# Tuning a nanobody against a Pit accessory protein

The target is a Pit accessory protein from a bioreactor metagenome, possibly just one domain of it, and the binder is a 112-residue nanobody. All structures and binding outcomes here come from computation, not from experiment.

Target sequence: MKKQRTNDYFEGFVSGMESACKAAEYLESVIEHYDPEKLDEQVEEIHKIEHEADINKHMLMQKLAKEFITPIEREDIILLLQQIDNVTDFIEDVVRKMFMYNARSMRFEALEFAAIIKQCCYESRDALKELPGFQKSSERLAQAIIKVNDFEEQGDRLYCAAMRRLYCENSESLERITWTKLFDWMEACCDACEDVMESVELVVMKNS

Starting nanobody: EVQLVESGGGLVQAGGSLRLSCVASGIDFGRLLMAWYRQPPGNERDWVATIILDKTYYADSVKGRFTVSRDNAKNTLYLQMNSLEPEDTATYYCWDNANAIWGQGTLVTVSS

Modelled complex:
């Protein structure tokens, strides 16, 4: 009854994060099988994932505008929906920036980043699945959040190491600029997952 | 604190095999990004292979010949090197990304 109808928003958070997982898997595939000549097609393919997620977010926003009773504050629902959508947007932007900057070659650190981004997304999805039952399973939710933060920290470490290697090797200036931008954005994908977890923690604090 | 100790290097003839080990102490590294690098004589340190969880990645020069793996119960990272070639001659280093720590290295020499 009331519980079942209000679960649409929690299901929406998980569905949105599932789209981020799909985008991260696609990004990993683009990097593993890197072909600059396919980038324009690949930008279109990942955009379909982002577009579907955006439609679902807008449908939930329209529903939210009409409902008097919500399971958590409206502001928190809006924030979570936006933060989750940002993850997919940032991942799409990595592929778009590879195309925009005409990245001719692939660095091995990008493979490592893609794996970390994917794990951040998977663990964020798992954490969001625990959110509706947080009062009964607060320890499981806390452990899931810790896992996201662990992978985000590894992403930050990789960022520092990858940037140091990029600037210490004797590479052309255009390659250095291109990969500086790409590494910046890949690290931002991990940060976006951490931002979702911060919003989840705020929801828990407000409703405890 | 955290230390990495490589072992298993030595002299081997072309076409031979070696298995390198890297034992980590001071931290549980099961979810950590770990990697192997190598430094040929008189050259810079080159990436060889990376493992994170169950995903592995390899430099093109070693694909199909080298395999990275780990045993989380023993905090040990492995590099199985098959079909060794003289250009594989290098000091091999274990890298722990989370702590930014290198091992001391283990020398592999492949004779023709």
């Amino acid at each position: 009854m009331k519980k079942q109808r209000t679960n649409d928003y929690f299901e929406g958070f998980v569905s949105g994060m599932e789209s981020a997982c799909k985008a991260a898997e696609y990004l990993e595939s683009v990097i593993e099988h890197y072909d600059p000549e396919k980038l324009d097609e690949q930008v279109e393919e990942i955009h379909k994932i982002e577009h579907e997620a955006d439609i679902n977010k807008h449908m939930l926003m329209q529903k939210l505008a009409k409902e008097f009773i919500t399971p958590i504050e409206r502001e928190d629902i809006i924030l979570l929906l936006q933060q989750i959508d940002n993850v997919t947007d940032f991942i799409e932007d990595v592929v778009r920036k590879m195309f925009m900057y005409n990245a001719r070659s692939m660095r091995f650190e990008a493979l490592e980043f893609a794996a970390i981004i994917k794990q951040c997304c998977y663990e964020s999805r798992d954490a969001l699945k625990e959110l509706p039952g947080f009062q009964k399973s607060s320890e499981r939710l806390a452990q899931a959040i810790i896992k996201v933060n662990d992978f985000e920290e590894q992403g930050d470490r990789l960022y520092c190491a990858a940037m140091r290697r990029l600037y210490c090797e004797n590479s052309e200036s255009l390659e250095r600029i291109t990969w500086t931008k790409l590494f910046d954005w890949m690290e931002a994908c991990c940060d976006a997952c951490e931002d979702v977890m911060e919003s989840v923690e705020l929801v828990v604090m407000k409703n405890s | 604190e955290v230390q990495l100790v490589e072992s298993g290097g030595g002299l081997v003839q072309a076409g031979g095999s070696l298995r390198l080990s890297c034992v980590a102490s001071g931290i549980d590294f099961g979810r950590l990004l770990m990697a192997w690098y190598r430094q040929p004589p008189g050259n810079e340190r080159d990436w060889v292979a990376t493992i994170i969880l169950d995903k592995t990645y390899y430099a093109d020069s070693v694909k199909g010949r080298f395999t990275v793996s780990r045993d989380n119960a023993k905090n040990t990272l492995y590099l199985q090197m098959n079909s060794l070639e003289p250009e594989d001659t290098a000091t091999y280093y274990c890298w722990d990304n989370a702590n930014a720590i290198w091992g001391q290295g283990t020398l592999v020499t492949v004779s023709s």

Numbering is sequential along each chain and follows no antibody scheme.

The starting design sits against the target's helices. Its CDR2 lies along target Leu111, Glu112, Ala115, Ile116, Gln119 and Phe151, with polar links to Glu28, Glu32 and Glu112. CDR1 and CDR3 meet around target Gln154. Framework residues Tyr37 and Trp47 cover target Phe108, and Tyr37 also hydrogen-bonds to target Arg165.

Each variant is made from the current lead, initially this design, and compared with it. Substitutions carry forward only when the variant takes the lead.

## 1. Y57N/A98T

Is the Y57N/A98T variant predicted to be a stronger binder?

Result: No, it is predicted to be far weaker. In CDR2, Tyr57 rests on target Leu111 and Ala115 and hydrogen-bonds to Glu28. In CDR3, Ala98 makes a backbone hydrogen bond to target Arg157. The variant has no reliable placement. Asparagine may be too small and polar to replace the ring, but either substitution could be responsible.

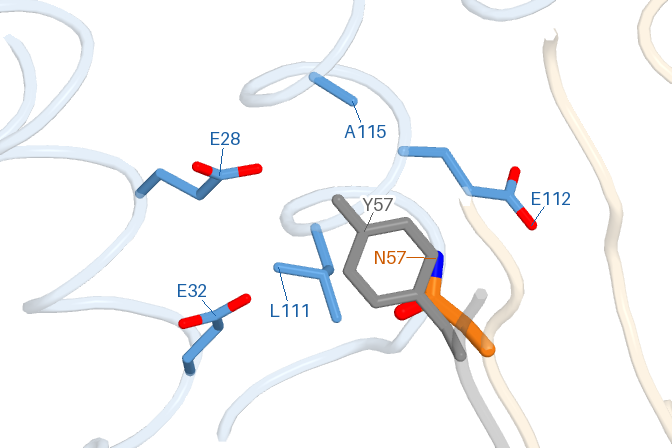
Y57N near target Glu28, Leu111 and Ala115, with the old side chain gray, the new one orange and target residues blue. Only one of the repeated predictions is pictured each time, with dashes for its possible hydrogen bonds; the description keeps to bonds found in a majority of the models.

## 2. K55V

Is the target expected to be bound less tightly after K55V?

Result: Yes, much less tightly, as modelled. Lys55 in CDR2 forms a salt bridge with target Glu32, and with valine no dependable complex emerges. A short, uncharged side chain cannot make that bridge, which probably explains the drop.

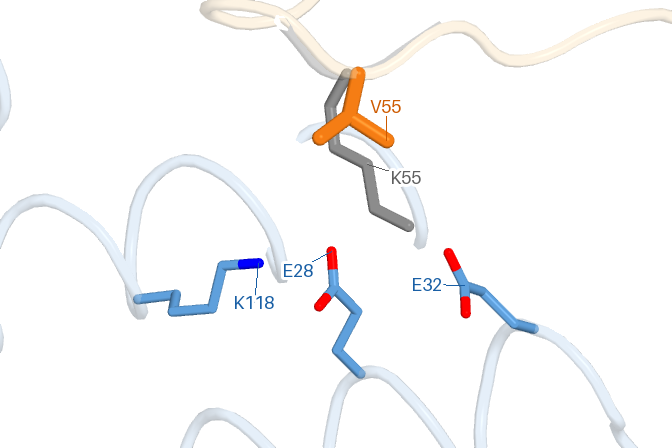
K55V with target Glu28, Glu32 and Lys118.

## 3. N97I

Would the N97I variant be expected to bind less well than the current lead?

Result: Yes, far weaker binding is predicted. Asn97 in CDR3 hydrogen-bonds to the backbone of target Gln154 and lies against Arg157 and Leu158. The variant's position is uncertain. Isoleucine has no amide to offer that backbone, and its branching may fit poorly.

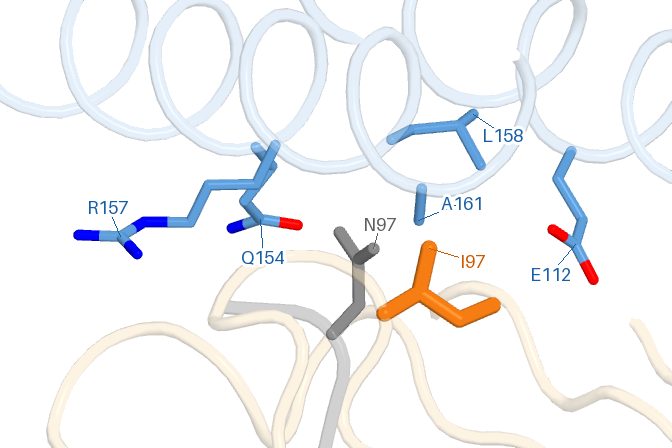
N97I with target Gln154, Arg157 and Leu158.

## 4. R31A/I52E

Should R31A/I52E be avoided?

Result: Yes, predicted binding drops sharply. Arg31 in CDR1 forms a salt bridge with target Asp150 and a backbone hydrogen bond to Gln154, while Ile52 in CDR2 leans on target Ile116. No convincing arrangement remains. The pair removes a charge pairing and puts an acid against a hydrophobic residue, and this variant cannot separate those effects.

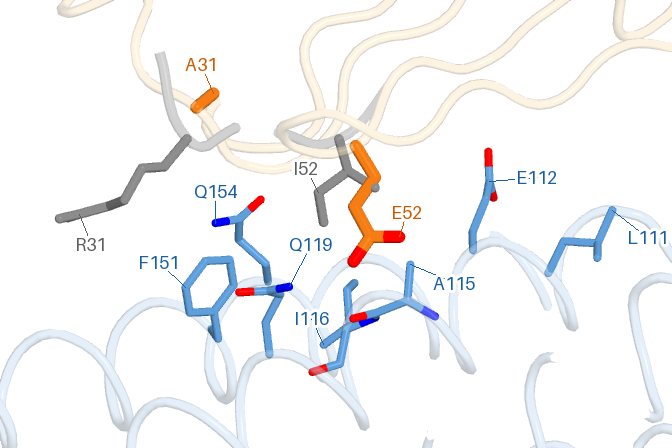
R31A/I52E with target Glu112, Ile116, Phe151 and Gln154.

## 5. L53K/A98T

Is the L53K/A98T variant predicted to be a stronger binder?

Result: No, it is modelled as much weaker. Leu53 in CDR2 sits against target Gln119 and Phe151, and Ala98 has its backbone link to target Arg157. The variant finds no settled position. Lysine may suit that partly nonpolar spot poorly, but A98T is common to this loss and variant 1, so it is also suspect.

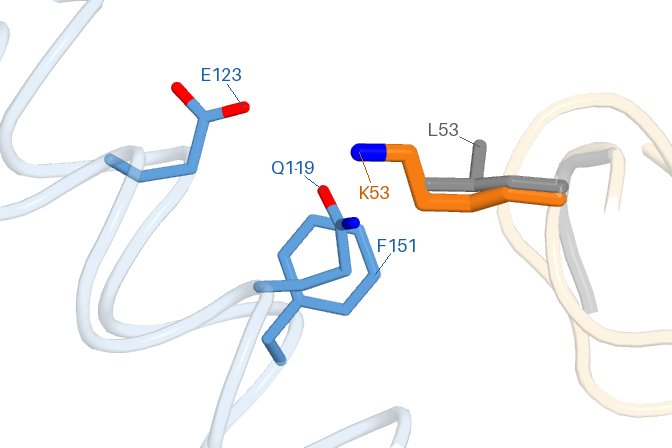
L53K with target Gln119, Glu123 and Phe151.

## 6. I52E

Is the target expected to be bound less tightly after I52E alone?

Result: Yes, it is predicted to be held far less tightly. Ile52's contact with target Ile116 gives way to an ill-defined complex. Burying a carboxylate there, near target Glu112, is probably costly. This substitution is enough to account for variant 4, leaving R31A's effect unknown.

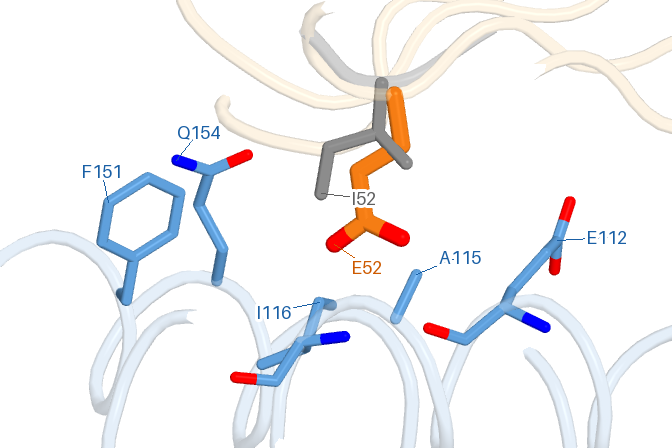
I52E with target Glu112, Ala115, Ile116 and Phe151.

## 7. L53V

Would the L53V variant be expected to bind less well than the current lead?

Result: No, better binding is predicted, and it becomes the current lead. Val53 keeps leucine's contacts with target Gln119 and Phe151, and the binder's Tyr57 now also touches target Glu32. The shorter side chain may let CDR2 settle more snugly.

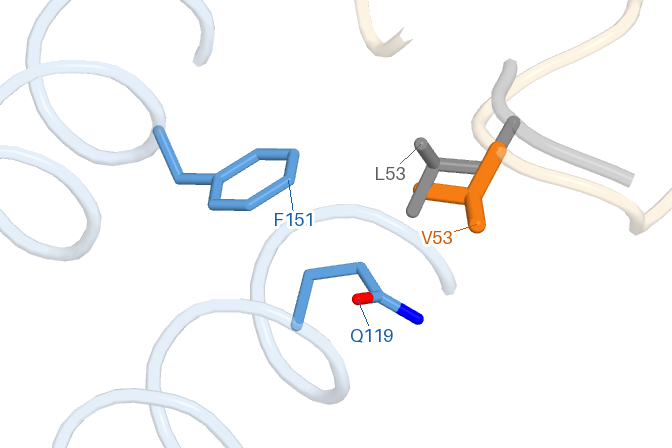
L53V with target Gln119 and Phe151.

## 8. I52N

Should I52N be avoided?

Result: Yes, computed binding falls steeply. In the current lead, Ile52 touches both target Ile116 and Phe151, whereas the asparagine variant cannot be placed with confidence. Since a neutral amide fares badly too, lost hydrophobic contact seems to matter here, beyond any charge effect.

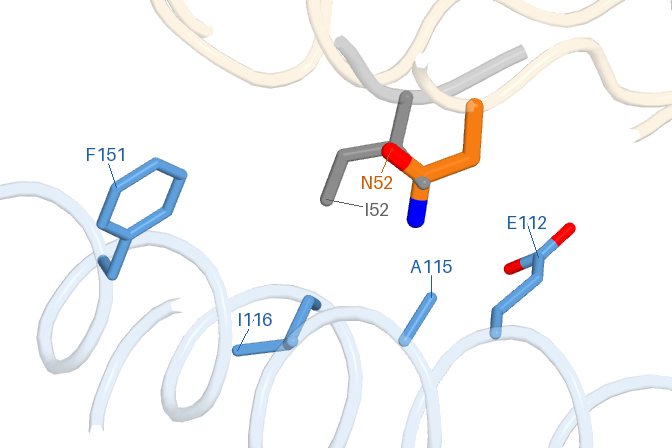
I52N with target Ala115, Ile116 and Phe151.

## 9. R31W

Is the R31W variant predicted to be a stronger binder?

Result: No, it is predicted to bind about as well, so the lead stands. In that lead, Arg31 rests on target Phe151. Tryptophan keeps this contact and adds target Lys147, without evident benefit. The position apparently does not require a positive charge.

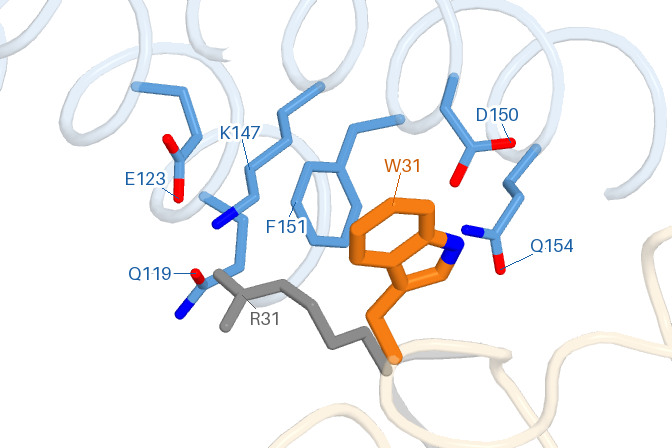
R31W with target Lys147, Asp150 and Phe151.

## 10. L33D

Is the target expected to be bound less tightly after L33D?

Result: Yes, the computed hold is much looser. Leu33 in CDR1 nestles against target Glu112 and Ile116 and makes a backbone hydrogen bond to Gln154. With aspartate, no trustworthy binding mode appears. It likely sacrifices nonpolar contact while repelling target Glu112.

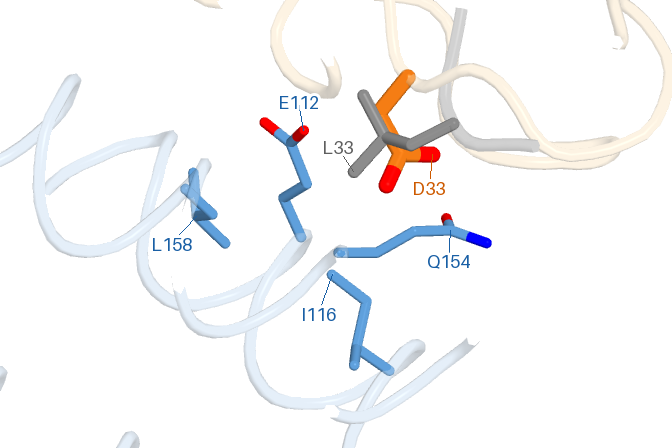
L33D with target Glu112, Ile116 and Gln154.

## 11. T50I/Y57F

Would the T50I/Y57F variant be expected to bind less well than the current lead?

Result: Yes, far weaker binding is expected. Thr50 in CDR2 touches and hydrogen-bonds to target Glu112. Tyr57 hydrogen-bonds to target Glu28 and contacts Glu32, Leu111 and Ala115. The variant lacks a clear placement. Each substitution removes a hydroxyl that partners a glutamate, so either loss could matter.

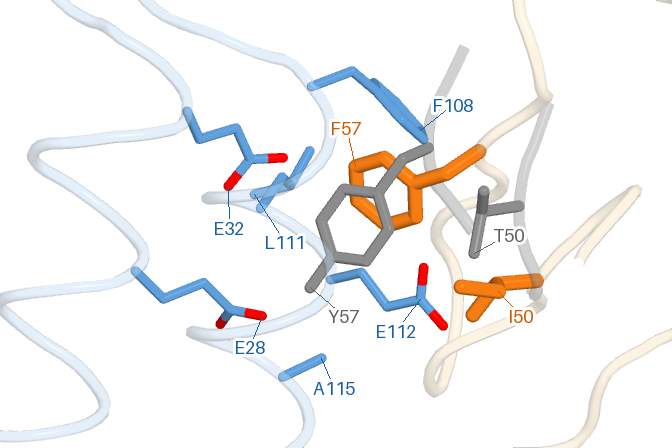
T50I/Y57F with target Glu28, Leu111, Glu112 and Ala115.

## 12. L33T/W95I

Should L33T/W95I be avoided?

Result: Yes, modelled binding drops a long way, and the complex is unresolved. Threonine offers less nonpolar surface than Leu33 for target Glu112 and Ile116. Trp95 in CDR3 has no consistent target contact but might support the binder's loops, so neither substitution can be singled out.

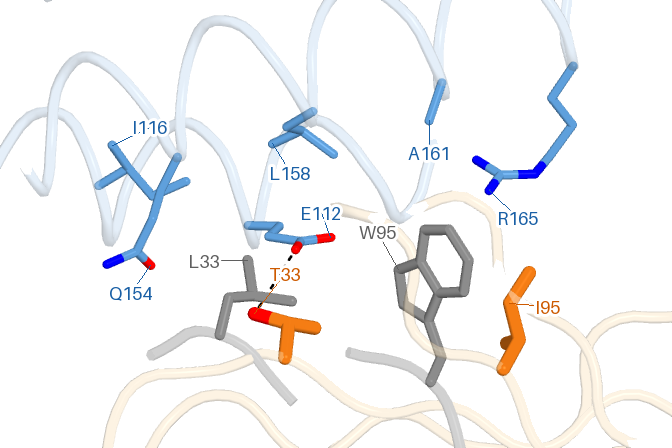
L33T/W95I with target Glu112, Ile116, Leu158 and Arg165.

## 13. L33F

Is the L33F variant predicted to be a stronger binder?

Result: No, predicted binding is about equal, and the lead is unchanged. Phe33 retains target Glu112 and Ile116 and reaches Leu158, but loses the backbone bond to Gln154.

Elsewhere, the binder's Ile52 gains target Glu112, Arg31 and Ile52 leave target Phe151, and Tyr57 leaves target Glu32. The binder's Lys55 also nears the like-charged target Lys118. Gains and losses plausibly cancel.

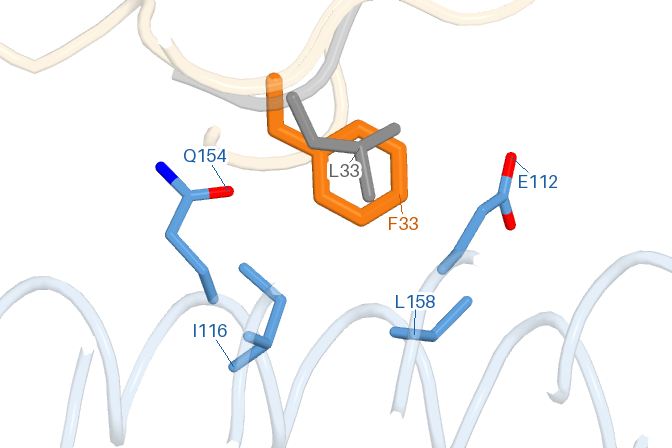
L33F with target Glu112, Ile116, Gln154 and Leu158.

## 14. L32R/I52M

Is the target expected to be bound less tightly after L32R/I52M?

Result: No, it is predicted to be held about equally tightly, so neither substitution is kept. Binder position 32 in CDR1 only grazes target Gln154, whether leucine or arginine. Met52 preserves isoleucine's contacts with target Ile116 and Phe151 and adds Ala115, while the binder's Arg31 gains a hydrogen bond to target Gln119. Methionine is probably tolerated because, unlike glutamate and asparagine, it is hydrophobic.

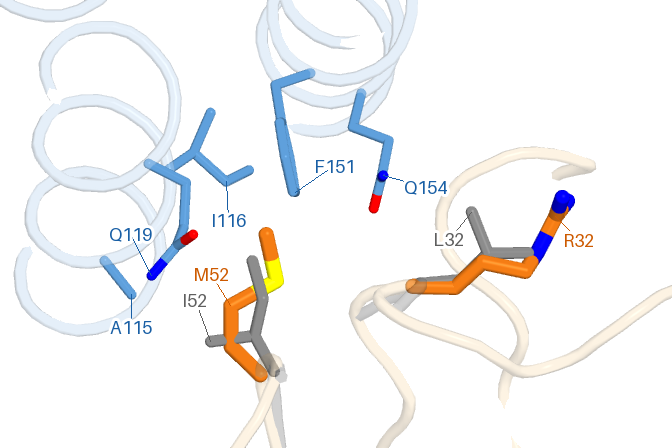
L32R/I52M with target Ala115, Ile116, Phe151 and Gln154.

## 15. L32A/Y57F

Would the L32A/Y57F variant be expected to bind less well than the current lead?

Result: No, better binding is expected, and it takes the lead. Ala32, like leucine, just brushes target Gln154. Phe57 stays on target Leu111 and Ala115 but gives up Glu28 and Glu32. The binder's Arg31 leaves target Phe151, hydrogen-bonds to Gln119 and approaches the like-charged Lys147.

These contacts do not clearly explain the gain, and neither substitution can take sole credit. Tyrosine's hydroxyl appears dispensable here, which points to T50I as the likelier problem in variant 11.

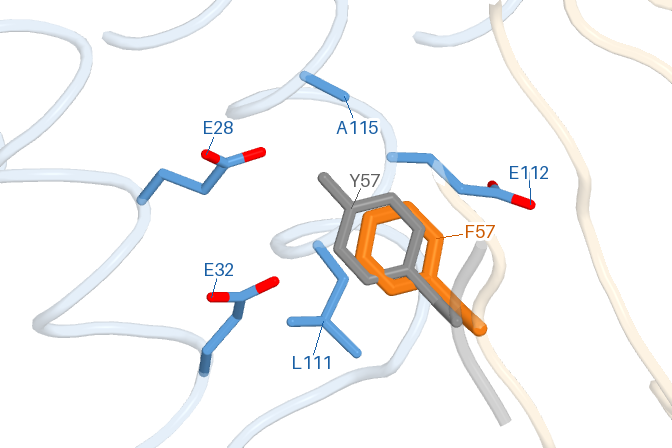
Y57F with target Glu28, Glu32, Leu111 and Ala115.

## The final design

The best design overall is L32A/L53V/Y57F, predicted to bind far better than the start. In its confidently modelled interface, Arg31 also forms a salt bridge with target Glu123.

Final nanobody: EVQLVESGGGLVQAGGSLRLSCVASGIDFGRALMAWYRQPPGNERDWVATIIVDKTFYADSVKGRFTVSRDNAKNTLYLQMNSLEPEDTATYYCWDNANAIWGQGTLVTVSS

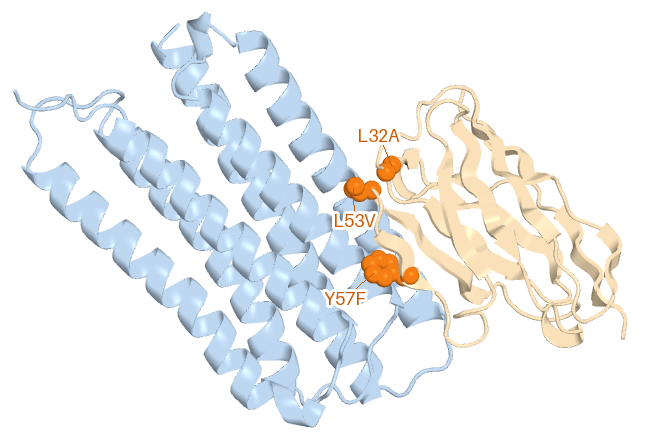
The final complex, with the target pale blue, the binder pale orange and side chains that differ from the start as orange spheres.

## What does this target want from a binder?

The predictions favor hydrophobic cover for target Ile116 and Phe151: leucine or phenylalanine at binder position 33, isoleucine or methionine at 52, and a compact valine at 53. They also appear to favor an aromatic ring at 57 over target Leu111 and Ala115.

Around that core, they favor keeping the binder's Lys55 for target Glu32, Asn97 for the target Gln154 backbone and, less certainly, Thr50 for target Glu112. Binder positions 31 and 32 look more permissive. Framework Tyr37 and Trp47 still cover target Phe108 but are untested.

The predictions disfavor acids at binder positions 33 and 52, asparagine at 52, valine at 55 and isoleucine at 97. L33T, T50I, L53K, Y57N, W95I and A98T warrant caution, though each is seen only in a pair.